# Designing a nanobody against a Corallincola FHA domain-containing protein

This site on an FHA domain-containing protein from Corallincola poses a problem of mixed chemistry. Its strands carry aromatic and small hydrophobic side chains beside charged ones, with polar loops nearby. A binder has to cover the greasy surface without stranding the polar groups away from water or a partner.

Target sequence: MAIRAYSIGRSAHNDIVVNDASVSGRHAELVQAADGRLYLSDCQSTNGSFVDNNGQWQPLVQSFIEPQQTLRLGNITITAQQLLQQLNGSGPKRHPGTGEVYS

Starting nanobody (VHH): QVQLVESGGGLVQAGGSLRLSCAASGYTSSFSTVGWFRQAPGKEREGVAAMFVGVGEILYADSVKGRFTISRDKGKNTVYLQMDSLKPEDTATYYCAAWFYRGGRVTPLQWGQGTQVTVSS

In silico complex, binder last:
Amino acid sequence: MAIRAYSIGRSAHNDIVVNDASVSGRHAELVQAADGRLYLSDCQSTNGSFVDNNGQWQPLVQSFIEPQQTLRLGNITITAQQLLQQLNGSGPKRHPGTGEVYS
Amino acid sequence: QVQLVESGGGLVQAGGSLRLSCAASGYTSSFSTVGWFRQAPGKEREGVAAMFVGVGEILYADSVKGRFTISRDKGKNTVYLQMDSLKPEDTATYYCAAWFYRGGRVTPLQWGQGTQVTVSS
């Protein structure tokens, strides 16, 4: 398994788009490690990134997270698993050289 | 402003070795995380090695495990990729990428410009 890095944010230029006014244009970066673990880094977002810990939001700067762990990006509540599903479910990005569409 | 500069690429025969270097300049804070990615023409960019300095972990992609080794010079903000037993499939542009600590936060992911590695049969 290879290591993959994805950008997350409101801007359409991100790999994972979260289209909400509370989410920064480039809000966070998600790395899927070769062992399948997820590593989330906040890109100095305006409204912050947070993880739920026993009902309390804790600010996230940079940390390994679990796929089912509840996150908050700005005001948007979502899991890392759901973020990755948006990458797959919004139509796979494709290379132009192989006839694939990139967006 | 942090700039990452890769070096050490070149042409090598299959079975050979290369050592890539990545130096950070214009900034003196430490790596939070640093890794090596590669991209061949017509393929997706893929990470091959990463060092998560804050948690003390090193991870490799399955395709390079046992052949590539990531390391760093303590205190110099230089990271290396030792590539042994090279195969033609390793031919790619190699990029380093890093997050740096900045105050109580980290920078956005910073990318180098890349260095070419070509492995001939």
């Amino acid at each position: 398994m290879a290591i993959r890095a994805y950008s997350i944010g409101r801007s359409a230029h991100n790999d994972i788009v979260v289209n909400d006014a509370s989410v920064s244009g480039r809000h966070a970066e998600l790395v899927q490690a070769a062992d399948g673990r997820l590593y989330l880094s906040d890109c100095q977002s305006t409204n912050g990134s947070f993880v739920d810990n026993n009902g309390q939001w804790q600010p996230l700067v940079q940390s390994f997270i679990e796929p089912q762990q509840t996150l908050r990006l700005g005001n948007i509540t979502i899991t890392a698993q759901q973020l990755l599903q948006q990458l797959n479910g919004s139509g796979p990005k494709r290379h132009p050289g192989t006839g694939e569409v990139y967006s | 402003q942090v700039q990452l500069v890769e070096s050490g690429g070149g042409l090598v025969q299959a079975g050979g070795s290369l050592r890539l270097s990545c130096a950070a300049s214009g900034y003196t804070s430490s790596f939070s995380t640093v890794g090596w990615f590669r991209q061949a023409p017509g393929k997706e960019r893929e990470g091959v090695a990463a060092m998560f300095v804050g948690v003390g972990e090193i991870l490799y992609a399955d395709s390079v495990k046992g052949r590539f080794t990531i390391s760093r010079d303590k205190g110099k903000n230089t990271v290396y990729l030792q590539m042994d037993s090279l195969k033609p499939e390793d031919t790619a542009t190699y990029y380093c990428a890093a997050w740096f600590y900045r105050g109580g936060r980290v920078t956005p992911l910073q990318w180098g410009q890349g260095t070419q590695v070509t492995v001939s049969s």

All structures here are computed, and every change in binding reflects a prediction about the interface rather than a measurement. Residues are numbered sequentially along each chain, not by an antibody scheme.

At the start, the binder's framework meets the target's N-terminal stretch, M1 to A5. CDR2 covers target Y39 and F64, while CDR3 reaches from target E29 to the loop around Q44. Each candidate is made from the best design so far, the baseline, and compared with it.

1. Does L109Y improve binding, or is it a liability? It is predicted to be a severe liability. In CDR3, L109 hydrogen-bonds through its backbone to target E29, whereas the tyrosine variant cannot be placed reliably on the target. The rigid ring may be too bulky for this spot. Leucine stays.

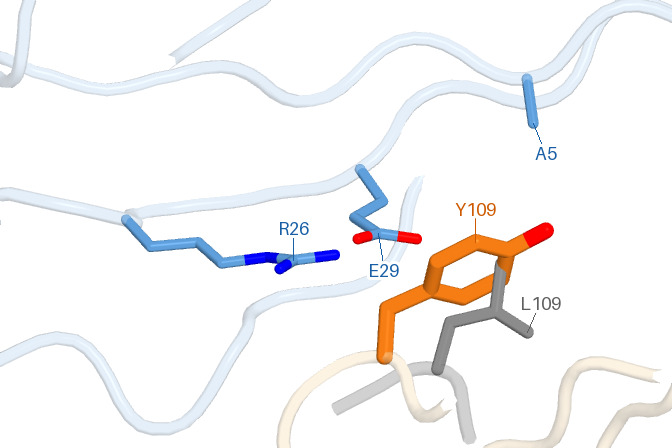
L109Y beside target A5, R26 and E29, with the old side chain gray, the new one orange and target residues blue. Each close-up shows one of several predicted models, with close polar atoms joined by dashes; the description keeps to bonds found in a majority of the models.

2. Would ordering W99L give you a better binder than you have now? Yes, a better one is predicted. This CDR3 tryptophan hydrogen-bonds to target E29 and lies against E29, V31, Y39, S41 and Q62, while leucine only grazes E29, S41, C43 and Q62. Elsewhere, binder F52 gains contact with target V31, and binder V55 with target Y39. The bond from binder V106 to target Q44 becomes backbone-to-backbone, although hydrogen bonds from binder T33 to target Y39 and binder L109 to target E29 disappear. The smaller side chain perhaps lets its neighbors settle more comfortably. W99L enters the baseline.

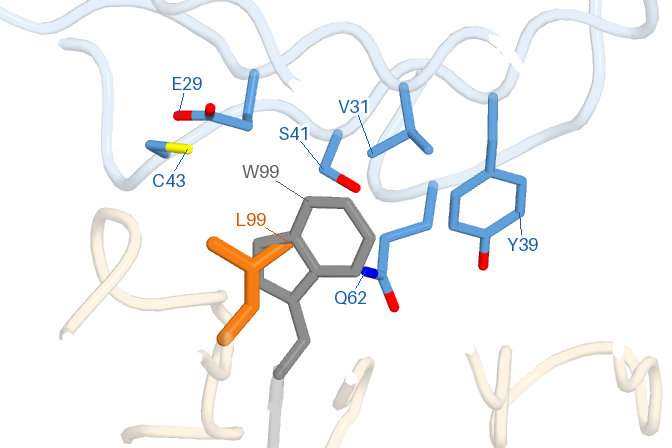
W99L among target E29, V31, Y39, S41, C43 and Q62.

3. After G54L, does the binder attach better than before? No, it is expected to attach about as before. Glycine in CDR2 has no lasting contact, and leucine merely brushes target Y39 and Q62, while binder R105 loses its salt bridge to target D42. The mutation is left behind.

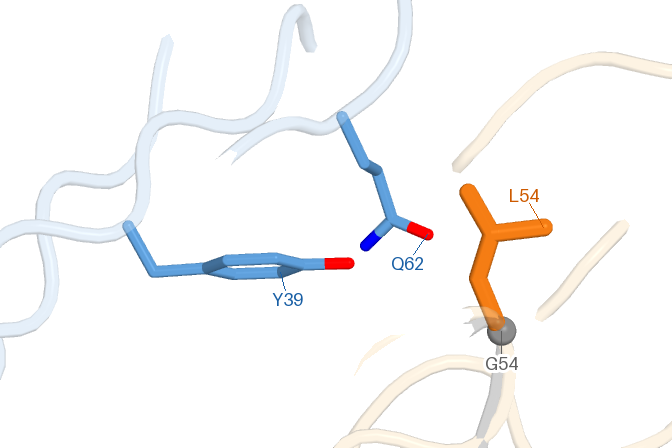
G54L near target Y39 and Q62, with the old binder laid onto the new pose.

4. Could F52S give the binder a tighter hold? No, the predicted hold is far looser. In CDR2, F52 covers target V31, Y39 and F64, and with serine no dependable binding arrangement emerges. A small polar group probably leaves this hydrophobic patch uncovered. The baseline is unchanged.

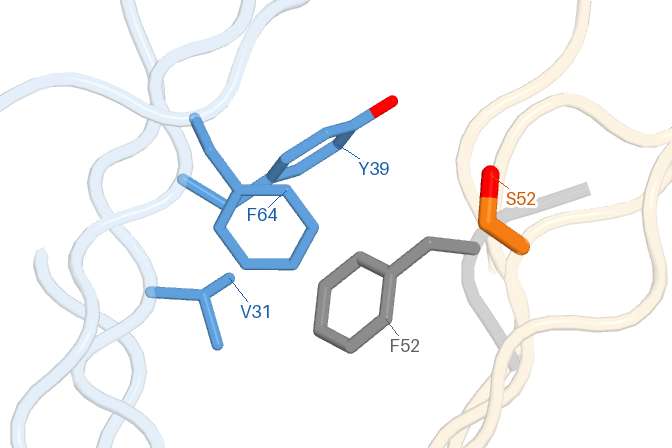
F52S laid onto the earlier design's pose, with target V31, Y39 and F64.

5. Is the L109V candidate a poorer binder than the baseline? Yes, it is computed to be much poorer. Both leucine and valine rest against target E29, so the contacts do not explain the drop. Valine is shorter and branches next to the backbone, which may spoil the fit. It is not kept.

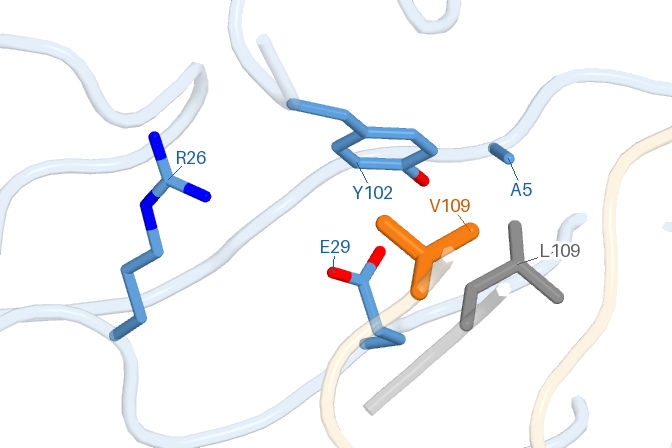
L109V with target A5, R26, E29 and Y102.

6. Does V106L improve complementarity at the interface? No, predicted binding worsens sharply. Leucine preserves this CDR3 position's backbone bond to target Q44 and contact with Q62, and adds target V61. Binder Y101 gains a hydrogen bond to target Q62 as binder T33 loses one, and binder V55 leaves target Y39. The longer side chain may disturb its neighbors, so an added contact need not be a benefit. Valine stays.

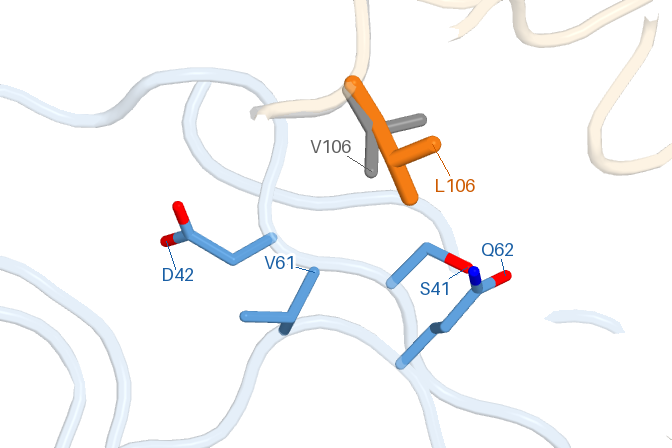
V106L with target S41, D42, V61 and Q62.

7. Does R105S improve binding, or is it a liability? Neither, it is predicted to be neutral. The CDR3 arginine forms a salt bridge with target D42 and bonds to the backbone of S45. Serine instead bonds to the backbones of target D42 and Q44, still resting against Q44. Binder R102 gains hydrogen bonds and packing with that glutamine, while binder V106 loses its backbone bond to it. One polar network seems to substitute for another, and the baseline keeps arginine.

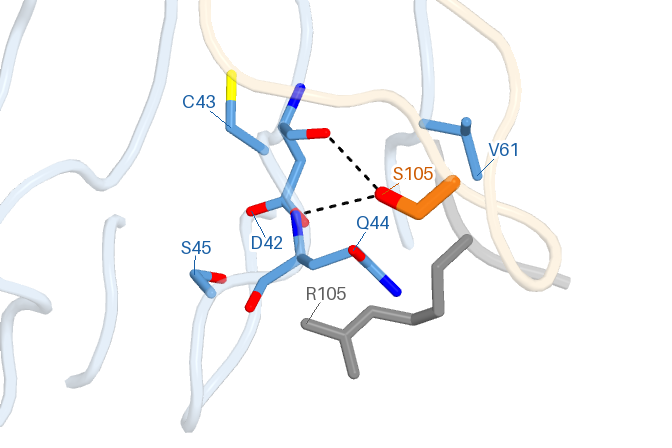
R105S with target D42, C43, Q44, S45 and V61.

8. Would ordering L99V give you a better binder? No, a far worse one is expected. Leucine makes only light contact with target E29, S41, C43 and Q62, yet with valine the complex has no trustworthy placement. Taken with the tryptophan result, this suggests a preference for intermediate size, with valine too short or awkwardly branched. L99 remains.

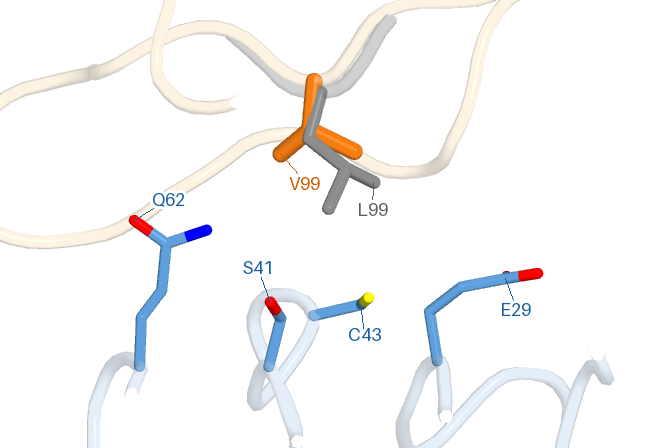
L99V laid onto the earlier design's pose, with target E29, S41, C43 and Q62.

9. Does the binder attach better after R102S? No, modelled attachment is about the same. Either side chain at this CDR3 position only skims target Q44, so the charge appears to contribute little in this baseline. The mutation is not adopted.

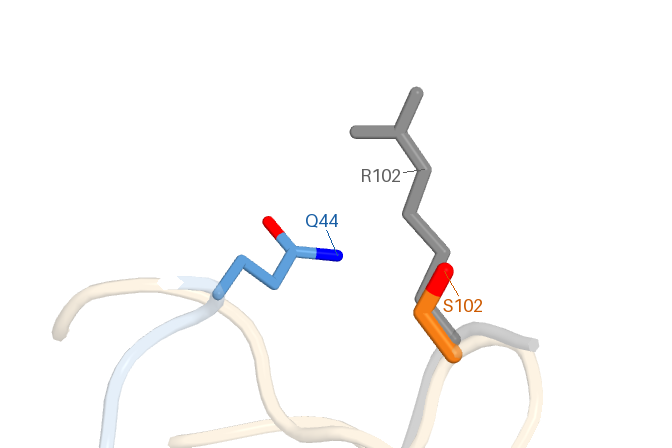
R102S beside target Q44.

10. Could L109M tighten the hold on the target? Yes, a tighter hold is predicted. Where leucine rests against target E29, methionine also reaches A5, and its backbone hydrogen-bonds to target R26 and E29. Neighboring binder P108 gains contact with R26 too. A long, flexible, unbranched chain plausibly fits where a ring or a short branched chain cannot. L109M joins W99L in the baseline.

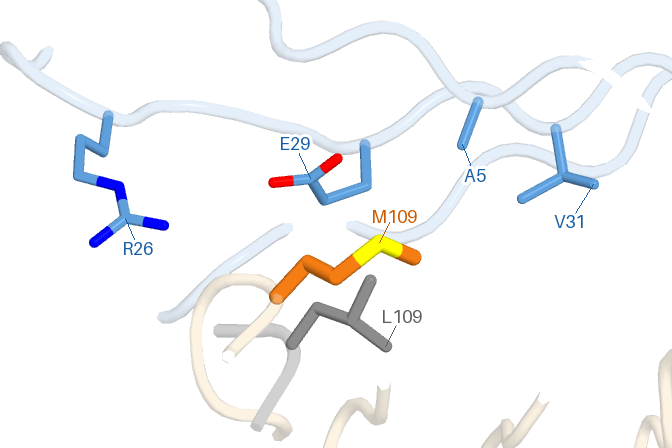
L109M with target A5, R26, E29 and V31.

11. Is the V53I candidate a poorer binder than the baseline? No, it is computed to be equivalent. Neither residue at this CDR2 position keeps contact with the target, which probably explains the indifference. Binder D62 gains packing against target M1 to no evident benefit, and valine stays.

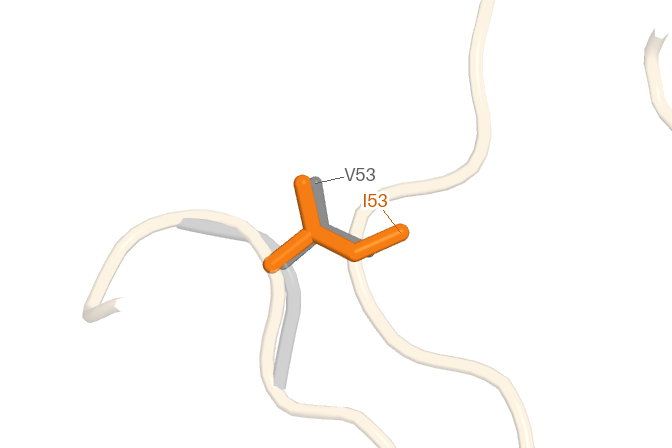
V53I, with no target residue close enough to be drawn.

12. Does F52L improve complementarity with the target? Yes, predicted binding improves. Leucine retains phenylalanine's contacts with target Y39 and F64 but gives up V31. Binder L59 now settles against target I3 and A33, while binder V55 loses target F64. Set beside the serine result, this suggests that the position needs hydrophobic bulk but no ring, and that a trimmer side chain lets CDR2 seat better. F52L is carried forward.

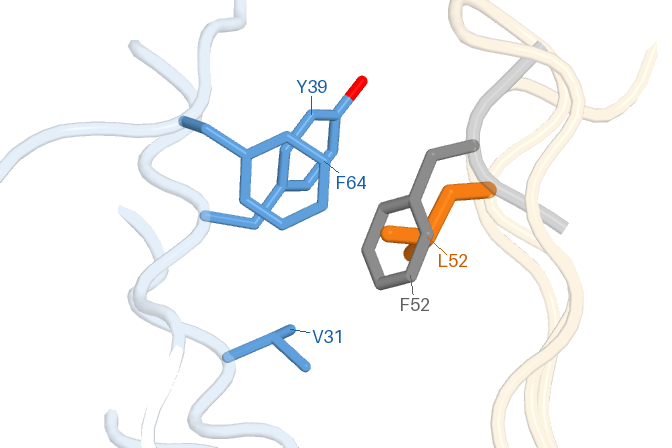
F52L with target V31, Y39 and F64.

13. Does Y101Q help binding, or is it a liability? Neither, the prediction is neutral. Tyrosine and glutamine at this CDR3 position both make only glancing contact with target Q62. Binder R105 loses its salt bridge to target D42, again without apparent cost. The baseline keeps tyrosine.

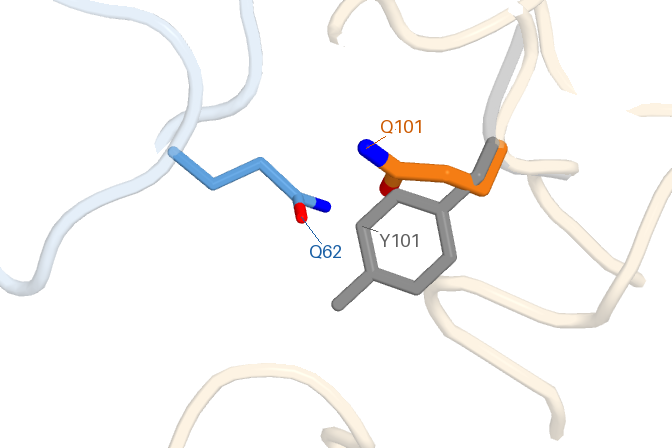
Y101Q beside target Q62.

14. Would ordering E57V get you a better binder? No, an equivalent one is expected. Valine keeps this CDR2 position against target F64 but gives up glutamate's salt bridge with target R37. Ion pairs often yield little net gain because forming them displaces favorable contacts with water, which may apply here. Glutamate stays.

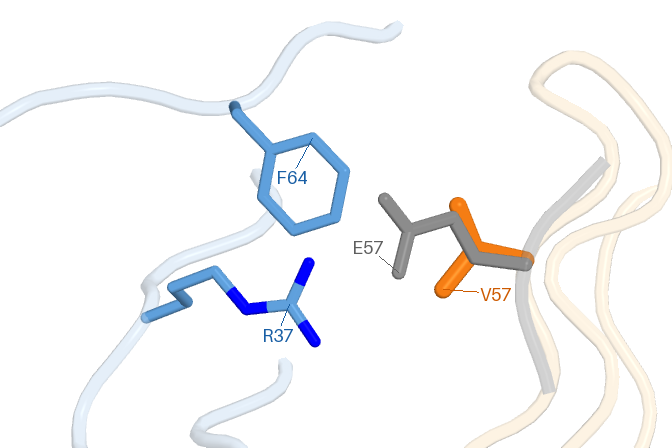
E57V with target R37 and F64.

15. After T33M, does the binder attach better? No, it is predicted to attach much as before. In CDR1, threonine's hydrogen bond to target Q62 gives way to methionine's packing against target V31 and Y39. The trade seems roughly even, and the mutation is not retained.

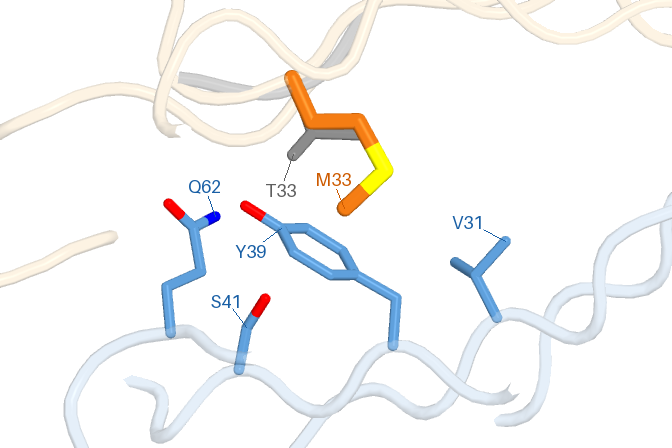
T33M with target V31, Y39, S41 and Q62.

16. Could V55Y give the binder a tighter hold? No, the modelled hold stays similar. Valine in CDR2 touches target Y39, and tyrosine spans both Y39 and F64, but binder E57 loses its own contact with F64. The ring may simply take over surface that is already covered. Valine remains.

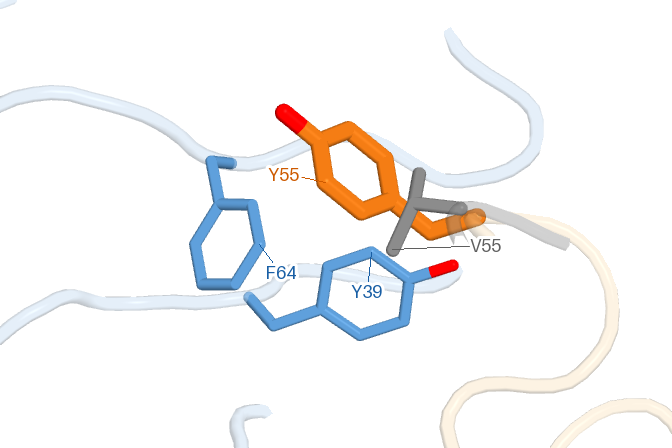
V55Y with target Y39 and F64.

The best design overall is F52L+W99L+L109M. It is predicted to bind far better than the starting nanobody, and its interface is modelled with confidence.

Final sequence: QVQLVESGGGLVQAGGSLRLSCAASGYTSSFSTVGWFRQAPGKEREGVAAMLVGVGEILYADSVKGRFTISRDKGKNTVYLQMDSLKPEDTATYYCAALFYRGGRVTPMQWGQGTQVTVSS

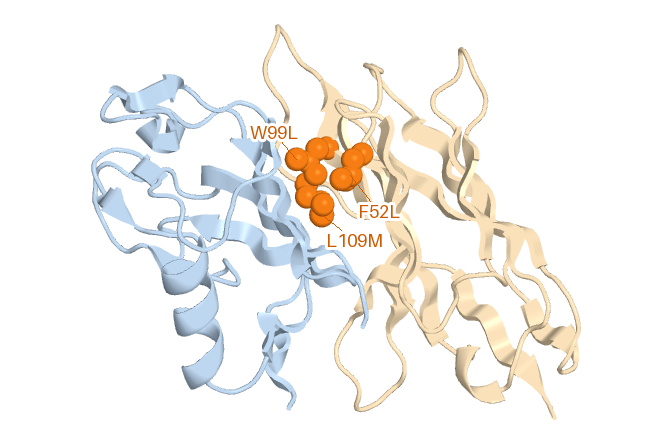
The final complex, with the target pale blue, the binder pale orange and the side chains of F52L+W99L+L109M as orange spheres.

For this target, the predictions favor nonaromatic hydrophobic side chains of well-matched size: leucine at binder position 52 against target Y39 and F64, leucine at 99 against target E29, and methionine at 109 against target A5 and E29. They also favor valine over leucine at 106, which touches target Q62 and pairs its backbone with Q44. The framework holds the target's N-terminal stretch through binder residues including F37, E44, G47 and D62, though no candidate tests those positions.

The predictions argue against serine at 52, valine at 99, and valine or tyrosine at 109, and they prefer leucine to the original rings at 52 and 99. The salt bridges of binder E57 and R105 each appear replaceable, and the mutations tried at 33, 53, 54, 55, 101 and 102 make little difference. What they reward is the right shape at a few hydrophobic positions, more than extra bulk or extra contacts.